# Fitting a minibinder to a DUF4354 protein

A tyrosine projects from a strand in the middle of this binding site, beside a hydrophobic patch of isoleucine, valine and phenylalanine. The target is a DUF4354 domain-containing protein from Pseudomonadota, and its partner is a 65-residue minibinder. Every structure and outcome here comes from computation, not measurement.

Target sequence: MKKSYLLLYPICFLFSIAASSVPPEVIVYAKQKETGSIFSPHKFTYTKDFDVTVVNFSQGEIDLSKYCFKAMLGMKEFNVDTIDEKLASKKLKNGERLRGVVVFSSNNSDVTQANIVQLTDKCKKN

Starting binder sequence: PHFTPEEIEQLRALVKELLGKGVQLNFTFDDKNRYEAHLAGGVRLNQAQKALVRAFVREMIALDD

The predicted pose of the binder on its target:
């Protein structure tokens, strides 16, 4: 009987990456946590916390420092305020998963309703 | 380790298919561990794909414990 079910083996698929922008081959899942608001004389800031897990489904290594997390509500995007360092910089091996906290913020209270966390190579530039 | 090799292959194929459409597979849980699978751009999963996603989610919740 040869059907032992703990044989995990990577299967190599050819995957061509365009020269500019390719979304990482990951699954991202997030557990919603606290929301918050911070009032100051010059700024209303709303926050939404997530426990975020990234699972590398690619055949190779993913360098998280090349990507950014975004929170989404429909077409609205929200930027990271605070992120666990490992989620910002770790190199994930094939099949590896990594969990950490990500805090998103915005002056728009819609961020507290954000229901998607995405990992993208389209990082904001100022 | 709760996934069969077939389920892992199906998940990998789904991730690759969605990536070809520029879409990342995302899940979000509320504070009571109720979840939604989310896809940008109006992409929808069929019933078999939803079942596969649910199995993946159950495994991820178990590993968090």
């Amino acid at each position: 009987m040869k059907k032992s079910y703990l044989l995990l083996y990577p299967i190599c698929f050819l995957f061509s990456i365009a020269a500019s922008s390719v979304p990482p081959e990951v699954i991202v899942y997030a557990k919603q946590k606290e929301t918050g608001s911070i009032f100051s004389p010059h700024k209303f800031t709303y926050t939404k916390d997530f426990d975020v897990t990234v699972v590398n489904f690619s055949q190779g290594e993913i360098d998280l420092s090349k990507y950014c997390f975004k929170a989404m509500l429909g077409m609205k995007e929200f930027n990271v305020d605070t992120i666990d360092e490992k989620l910002a910089s770790k190199k994930l091996k094939n099949g590896e998963r990594l969990r950490g906290v990500v805090v998103f913020s915005s002056n728009n209270s819609d961020v507290t309703q954000a229901n998607i966390v995405q990992l993208t190579d389209k990082c904001k530039k100022n | 380790p709760h996934f069969t090799p077939e389920e892992i292959e199906q998940l990998r194929a789904l991730v690759k298919e969605l990536l070809g459409k520029g879409v990342q597979l995302n899940f979000t849980f509320d504070d009571k561990n109720r979840y939604e699978a989310h896809l940008a751009g109006g992409v929808r999963l069929n019933q078999a794909q939803k079942a596969l996603v649910r199995a993946f989610v159950r495994e991820m919740i178990a590993l968090d414990d």

In the starting model, binder residues 25 to 29 pair with target residues 28 to 32 through backbone hydrogen bonds, while both binder helices lean on target Ile27 and Phe57. Each step mutates the working design, meaning the best so far, and is compared with it.

## 1. p.Leu25Thr + p.Phe27Met

Is p.Leu25Thr + p.Phe27Met worth making?

Prediction: Probably not; binding is expected to fall. Binder Leu25 and Phe27 pair with the target strand and cover target Ile27, with Phe27 also meeting target Tyr29. The variant cannot be placed reliably. Reduced hydrophobic cover may be responsible, but neither mutation can be singled out.

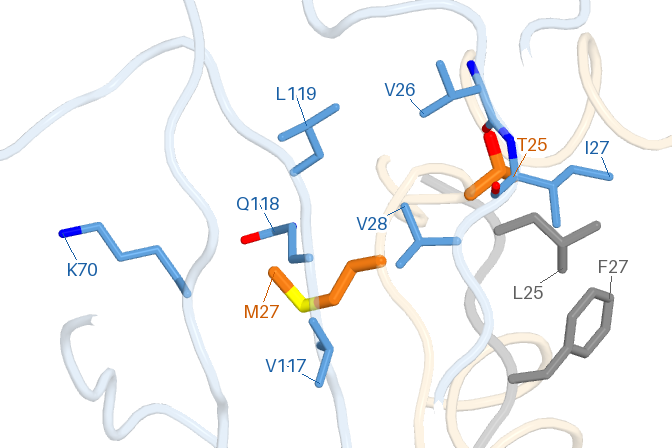
p.Leu25Thr + p.Phe27Met is overlaid on the earlier pose near target Val26, Ile27 and Val28, with old side chains gray, new ones orange and target residues blue. The close-ups each come from a single predicted structure, whose polar contacts are dashed; only those that persist from model to model count as bonds in the text.

## 2. p.Phe27Ile

How does p.Phe27Ile fare against the working design?

Prediction: It fares far better and becomes the working design. Isoleucine keeps the backbone bonds to target Val28 and Ala30 and the packing on Tyr29, though not on target Ile27. Binder Arg12 gains hydrogen bonds to target Ser58 and Asn94, and binder Asn26 meets target Gln118, while binder Asn33 and Asp64 lose hydrogen bonds. Isoleucine branches at its beta carbon, a shape that favors strands and may steady the pairing.

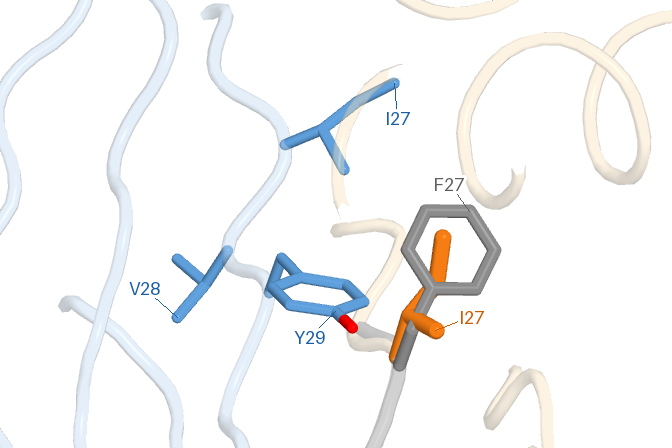
p.Phe27Ile is shown beside target Ile27, Val28 and Tyr29.

## 3. p.Ile27Met + p.Asp30Leu

Assume p.Ile27Met + p.Asp30Leu is introduced. Is binding predicted to drop?

Prediction: Yes, it is predicted to drop sharply. Methionine keeps the backbone bonds but leaves target Tyr29, and leucine loses the aspartate's faint contact with target Gln32. Binder Phe29 also loses its backbone bond to Gln32, suggesting that the mutations together loosen the strand's end.

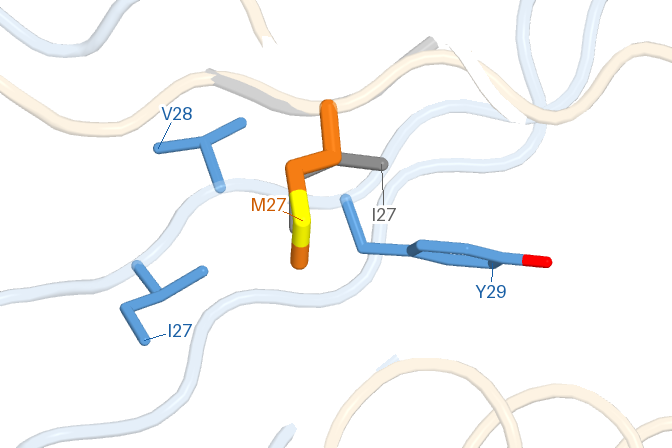
p.Ile27Met appears with target Ile27, Val28 and Tyr29.

## 4. p.Thr28Val

Is p.Thr28Val worth pursuing for binding?

Prediction: No, modelled binding is worse. Valine preserves packing on target Gln32 and Asn115 and adds Ile116, but lacks the hydroxyl that bonds to the Asn115 backbone. Since threonine and valine are nearly the same shape, that hydrogen bond probably explains the difference.

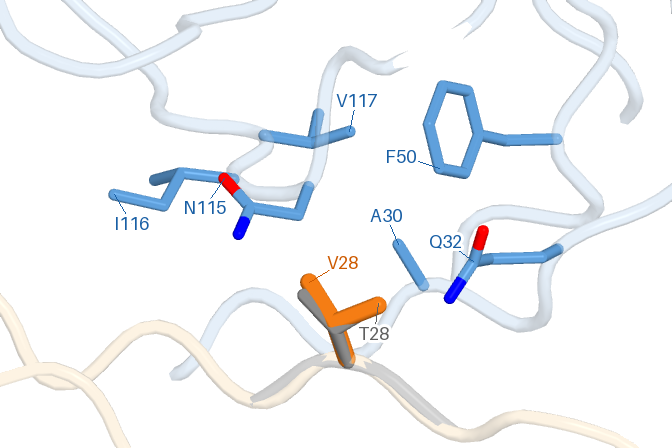
p.Thr28Val is drawn among target Gln32, Asn115 and Ile116.

## 5. p.Gln24Trp

Would p.Gln24Trp be worthwhile for the binder?

Prediction: Probably not; a large loss of binding is expected. Binder Gln24, in a loop, rests against target Val26 and hydrogen-bonds to the backbone of target Leu119. With tryptophan, no dependable bound arrangement emerges. The bulky ring may not fit where the slender amide reaches.

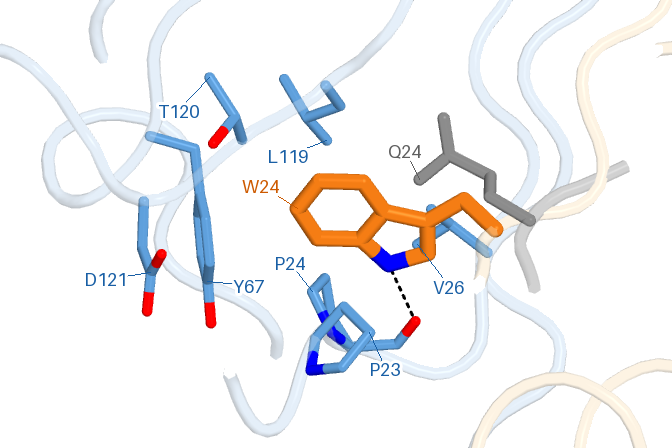
p.Gln24Trp is shown near target Val26 and Leu119.

## 6. p.Gly22Tyr

How does p.Gly22Tyr compare with the working design?

Prediction: It fares worse. The loop glycine has no lasting target contact, whereas tyrosine reaches target Val22. Other contacts form too, but binder Arg12 loses its bonds to target Ser58 and Asn94, and binder Val15 leaves target Glu25. Replacing a flexible glycine may shift the preceding helix.

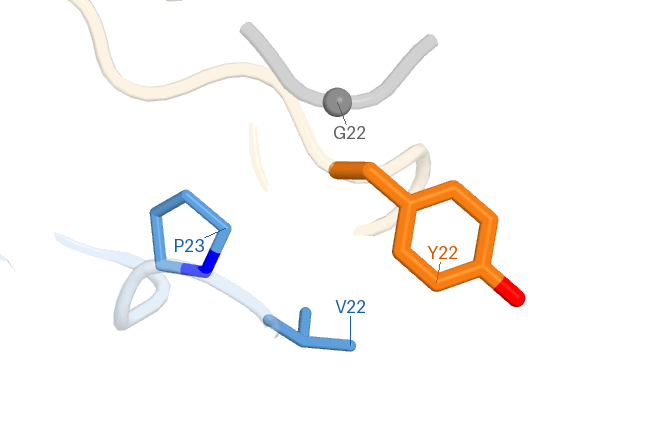
p.Gly22Tyr appears beside target Val22 and Pro23.

## 7. p.Leu11Met + p.Arg12Thr

Suppose the binder carries p.Leu11Met + p.Arg12Thr. Does predicted binding fall?

Prediction: Yes, steeply. In the first helix, methionine retains leucine's contact with target Phe57 and adds target Ile27. Threonine still touches Phe57 but loses arginine's packing on target Gln59 and its hydrogen bonds to target Asn94 and the Phe57 and Ser58 backbone. That polar loss is a plausible cause, although the mutations are not separated.

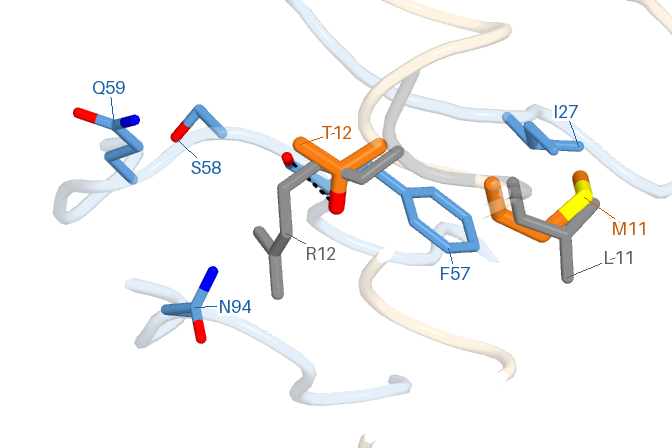
p.Leu11Met + p.Arg12Thr is drawn with target Ile27, Phe57, Ser58 and Asn94.

## 8. p.Arg12Pro

Does p.Arg12Pro merit pursuing?

Prediction: No, computed binding weakens. Proline only grazes target Phe57 and makes none of arginine's hydrogen bonds to the target, while binder Met60 leaves target Thr53. The position appears to favor a long hydrogen-bond donor, and proline may also strain the helix.

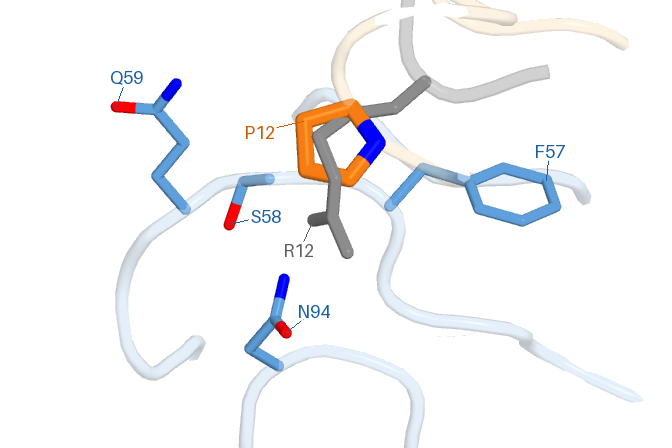
p.Arg12Pro is shown with target Phe57, Ser58, Gln59 and Asn94.

## 9. p.Leu25Phe

Consider p.Leu25Phe for the binder. Is it worth it?

Prediction: Probably not; binding is predicted to fall a long way. Like leucine, phenylalanine contacts target Ile27 and pairs with target Val28, so its own contacts do not explain the result. Elsewhere, binder Lys16 gains target Glu25, but binder Arg12, Asn26 and Phe56 lose target Asn94, Gln118 and Phe57, respectively. The larger ring may disturb the surrounding fit.

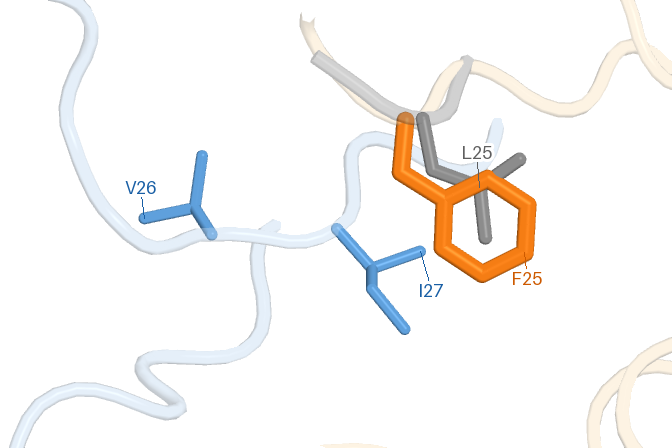
p.Leu25Phe appears next to target Val26 and Ile27.

## 10. p.Lys16Ile + p.Ile27Trp

How does p.Lys16Ile + p.Ile27Trp measure up to the working design?

Prediction: It fares far worse. Binder Lys16 only brushes target Glu25, while binder Ile27 sits in the paired strand against target Tyr29. The variant's position on the target is uncertain. Crowding by tryptophan is plausible, but the helix mutation may contribute.

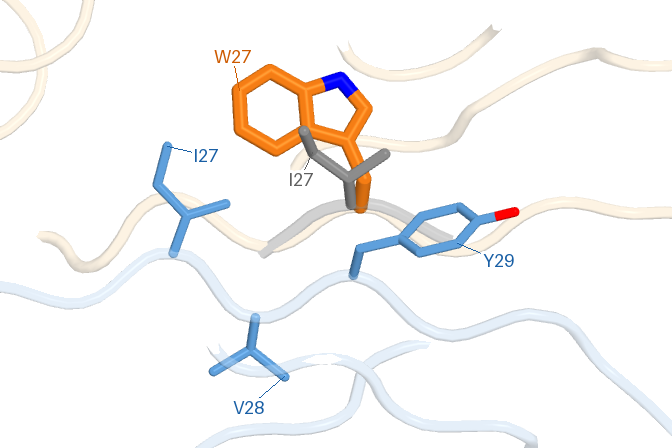
p.Ile27Trp is drawn with target Ile27, Val28 and Tyr29.

## 11. p.Phe56Tyr + p.Glu59His

If p.Phe56Tyr + p.Glu59His is introduced, is binding expected to drop?

Prediction: Yes, a drop is expected. From the second helix, binder Phe56 covers target Ile27, Tyr29, Val55 and Phe57; tyrosine keeps only Ile27 and Phe57. Histidine loses glutamate's marginal contact with target Arg97. Either a hydroxyl in a hydrophobic patch or the missing negative charge could be responsible.

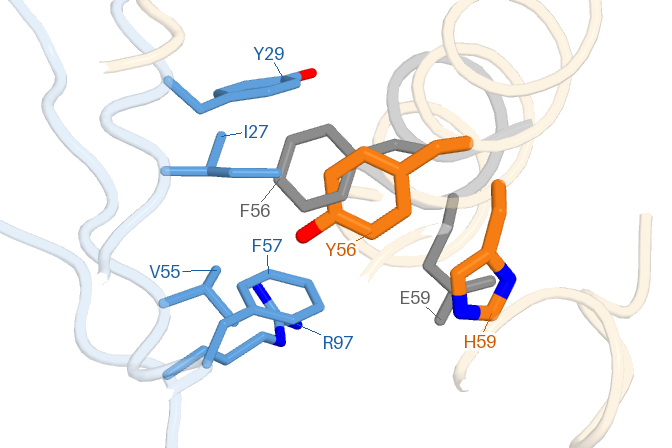
p.Phe56Tyr + p.Glu59His is shown with target Ile27, Tyr29, Val55, Phe57 and Arg97.

## 12. p.Ile27Leu

Is p.Ile27Leu worth taking further?

Prediction: No, it binds worse in the model. Leucine keeps the backbone pairing and the contact with target Tyr29, and adds target Ile27. However, binder Phe56 leaves Tyr29 and binder Met60 leaves target Thr53. Leucine and isoleucine are isomers, so the location of the branch seems to matter.

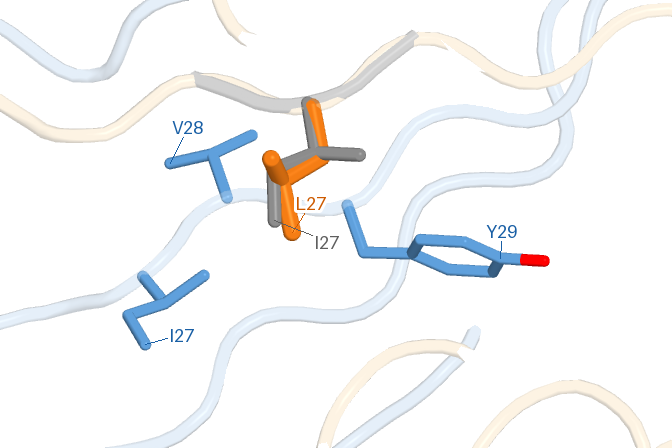
p.Ile27Leu appears beside target Ile27, Val28 and Tyr29.

## 13. p.Phe56Met

Would p.Phe56Met pay off?

Prediction: Probably not; much weaker binding is expected. Methionine holds on to target Ile27 but loses Tyr29, Val55 and Phe57. Although hydrophobic, its narrow, flexible chain apparently cannot replace the broad face of a ring.

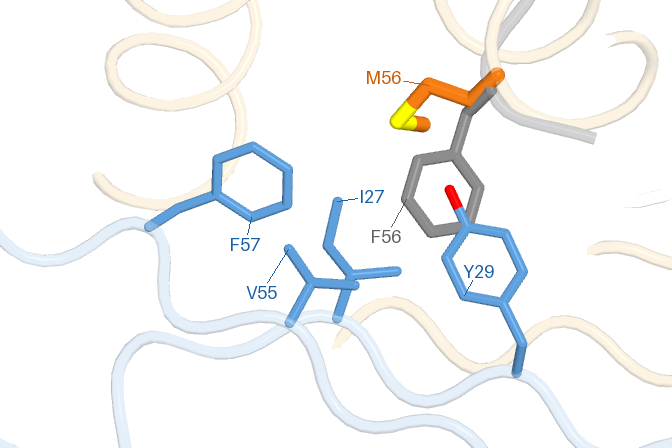
p.Phe56Met is drawn among target Ile27, Tyr29, Val55 and Phe57.

## 14. p.Ile27Met + p.Glu36Lys

How does p.Ile27Met + p.Glu36Lys fare beside the working design?

Prediction: It fares much worse. Methionine retains the backbone bonds and the packing on target Tyr29, while lysine, on the binder's second strand, loses only a glancing contact with target Asn115. These small contact changes do not explain so large a decline, and neither mutation is isolated.

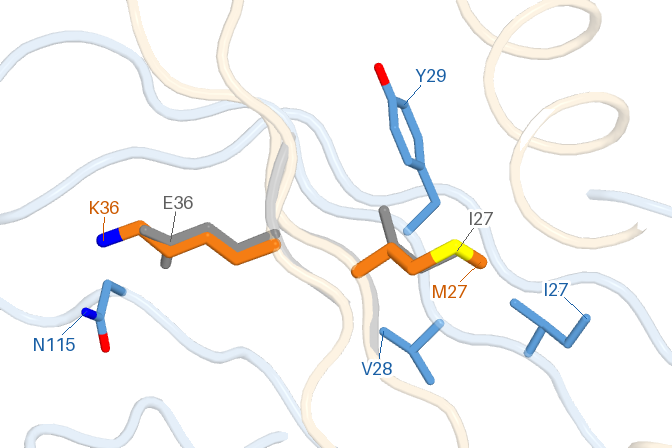
p.Ile27Met + p.Glu36Lys is shown with target Ile27, Val28, Tyr29 and Asn115.

## 15. p.Phe56Ile

Assume p.Phe56Ile is made. Does predicted binding decline?

Prediction: Yes, by a wide margin. Of the patch that phenylalanine covers, isoleucine reaches only target Ile27. This repeats the pattern of methionine and suggests that spanning the patch takes an aromatic ring.

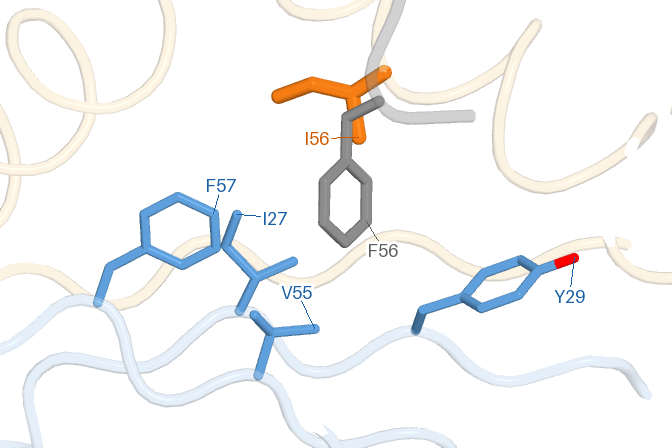
p.Phe56Ile appears with target Ile27, Tyr29, Val55 and Phe57.

## 16. p.Phe29Val

Is p.Phe29Val worth pursuing for binding?

Prediction: Yes, modelled binding is far better, and the mutation joins p.Phe27Ile in the working design. Valine gives up target Lys31 but keeps the packing on target Tyr29 and the backbone bonds to Ala30 and Gln32. Binder Asn26 gains packing on target Val117, and binder Asp64 regains a hydrogen bond to Tyr29. As in step 2, a compact, beta-branched residue may suit the paired strand.

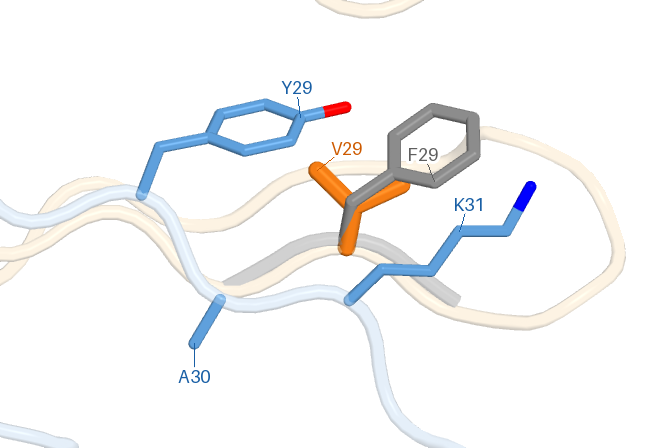
p.Phe29Val is drawn beside target Tyr29, Ala30 and Lys31.

## 17. p.Arg12Glu + p.Ile27Arg

Is p.Arg12Glu + p.Ile27Arg a worthwhile change?

Prediction: Probably not; binding is predicted to fall severely. Binder Arg12 donates hydrogen bonds to the target backbone, which a glutamate side chain cannot do, and binder Ile27 offers target Tyr29 a nonpolar surface, where arginine brings a charge. The variant has no reliable placement, so either explanation remains an inference.

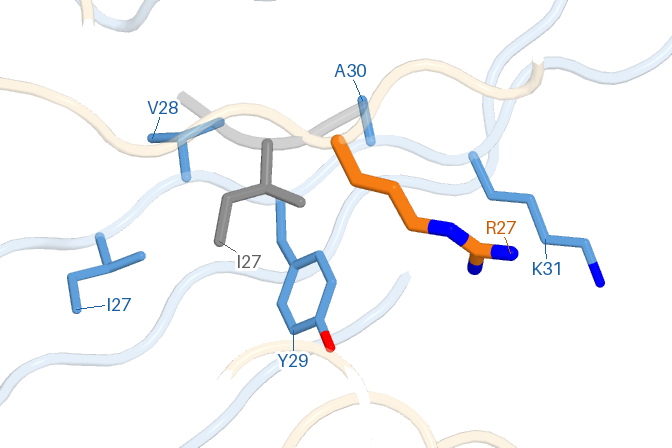
p.Ile27Arg is shown along the target strand from Ile27 to Lys31.

## 18. p.Phe3Met + p.Leu19Ala

How does p.Phe3Met + p.Leu19Ala compare with the working design?

Prediction: It fares better, and both mutations are kept. Binder position 3 has no persistent target contact before or after. Binder Leu19 lies against target Pro23 and Glu25, which alanine only skims. Along the same helix, binder Leu11, Val15 and Lys16 gain packing on target Ile27, Val26 and Glu25, respectively, while binder Arg12 leaves target Gln59. A smaller side chain may let the helix settle, though neither mutation can take sole credit.

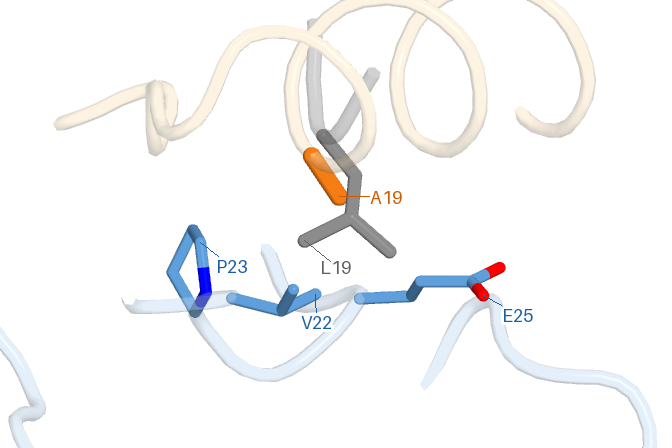
p.Leu19Ala appears near target Val22, Pro23 and Glu25.

## The resulting design

The best design overall carries p.Phe3Met + p.Leu19Ala + p.Phe27Ile + p.Phe29Val. It is predicted to bind far better than the start, with a confidently modelled interface.

Final binder sequence: PHMTPEEIEQLRALVKELAGKGVQLNITVDDKNRYEAHLAGGVRLNQAQKALVRAFVREMIALDD

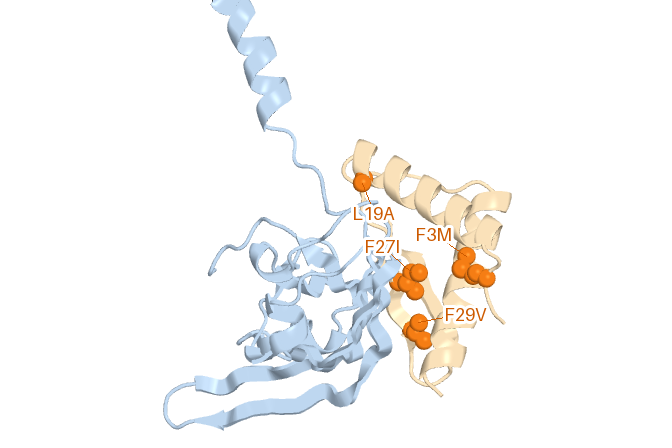
The whole final complex shows the target in pale blue, the binder in pale orange and the side chains that differ from the start as orange spheres.

## What this target wants from a binder

The predictions favor a binder strand paired with target Val28, Ala30 and Gln32, with beta-branched isoleucine at binder position 27 and valine at 29 against target Tyr29. Nearby, they favor leucine at binder position 25, plus glutamine at 24 and threonine at 28, whose side chains hydrogen-bond to the target backbone.

On the binder's helices, they favor phenylalanine at 56 to span the hydrophobic patch and arginine at 12 to reach target Phe57, Ser58 and Asn94. Alanine at 19 is favored in combination with methionine at 3. In the final model, binder Glu59 also forms a salt bridge with target Arg97, as does binder Asp64 with target Lys31 and Arg99, though no step isolates their value.

The predictions argue against aromatic rings at binder positions 22, 24, 25, 27 and 29, against non-aromatic replacements at 56, and against removing the hydrogen-bonding groups at 12 and 28. They also caution against adding a local contact at the expense of the fit elsewhere.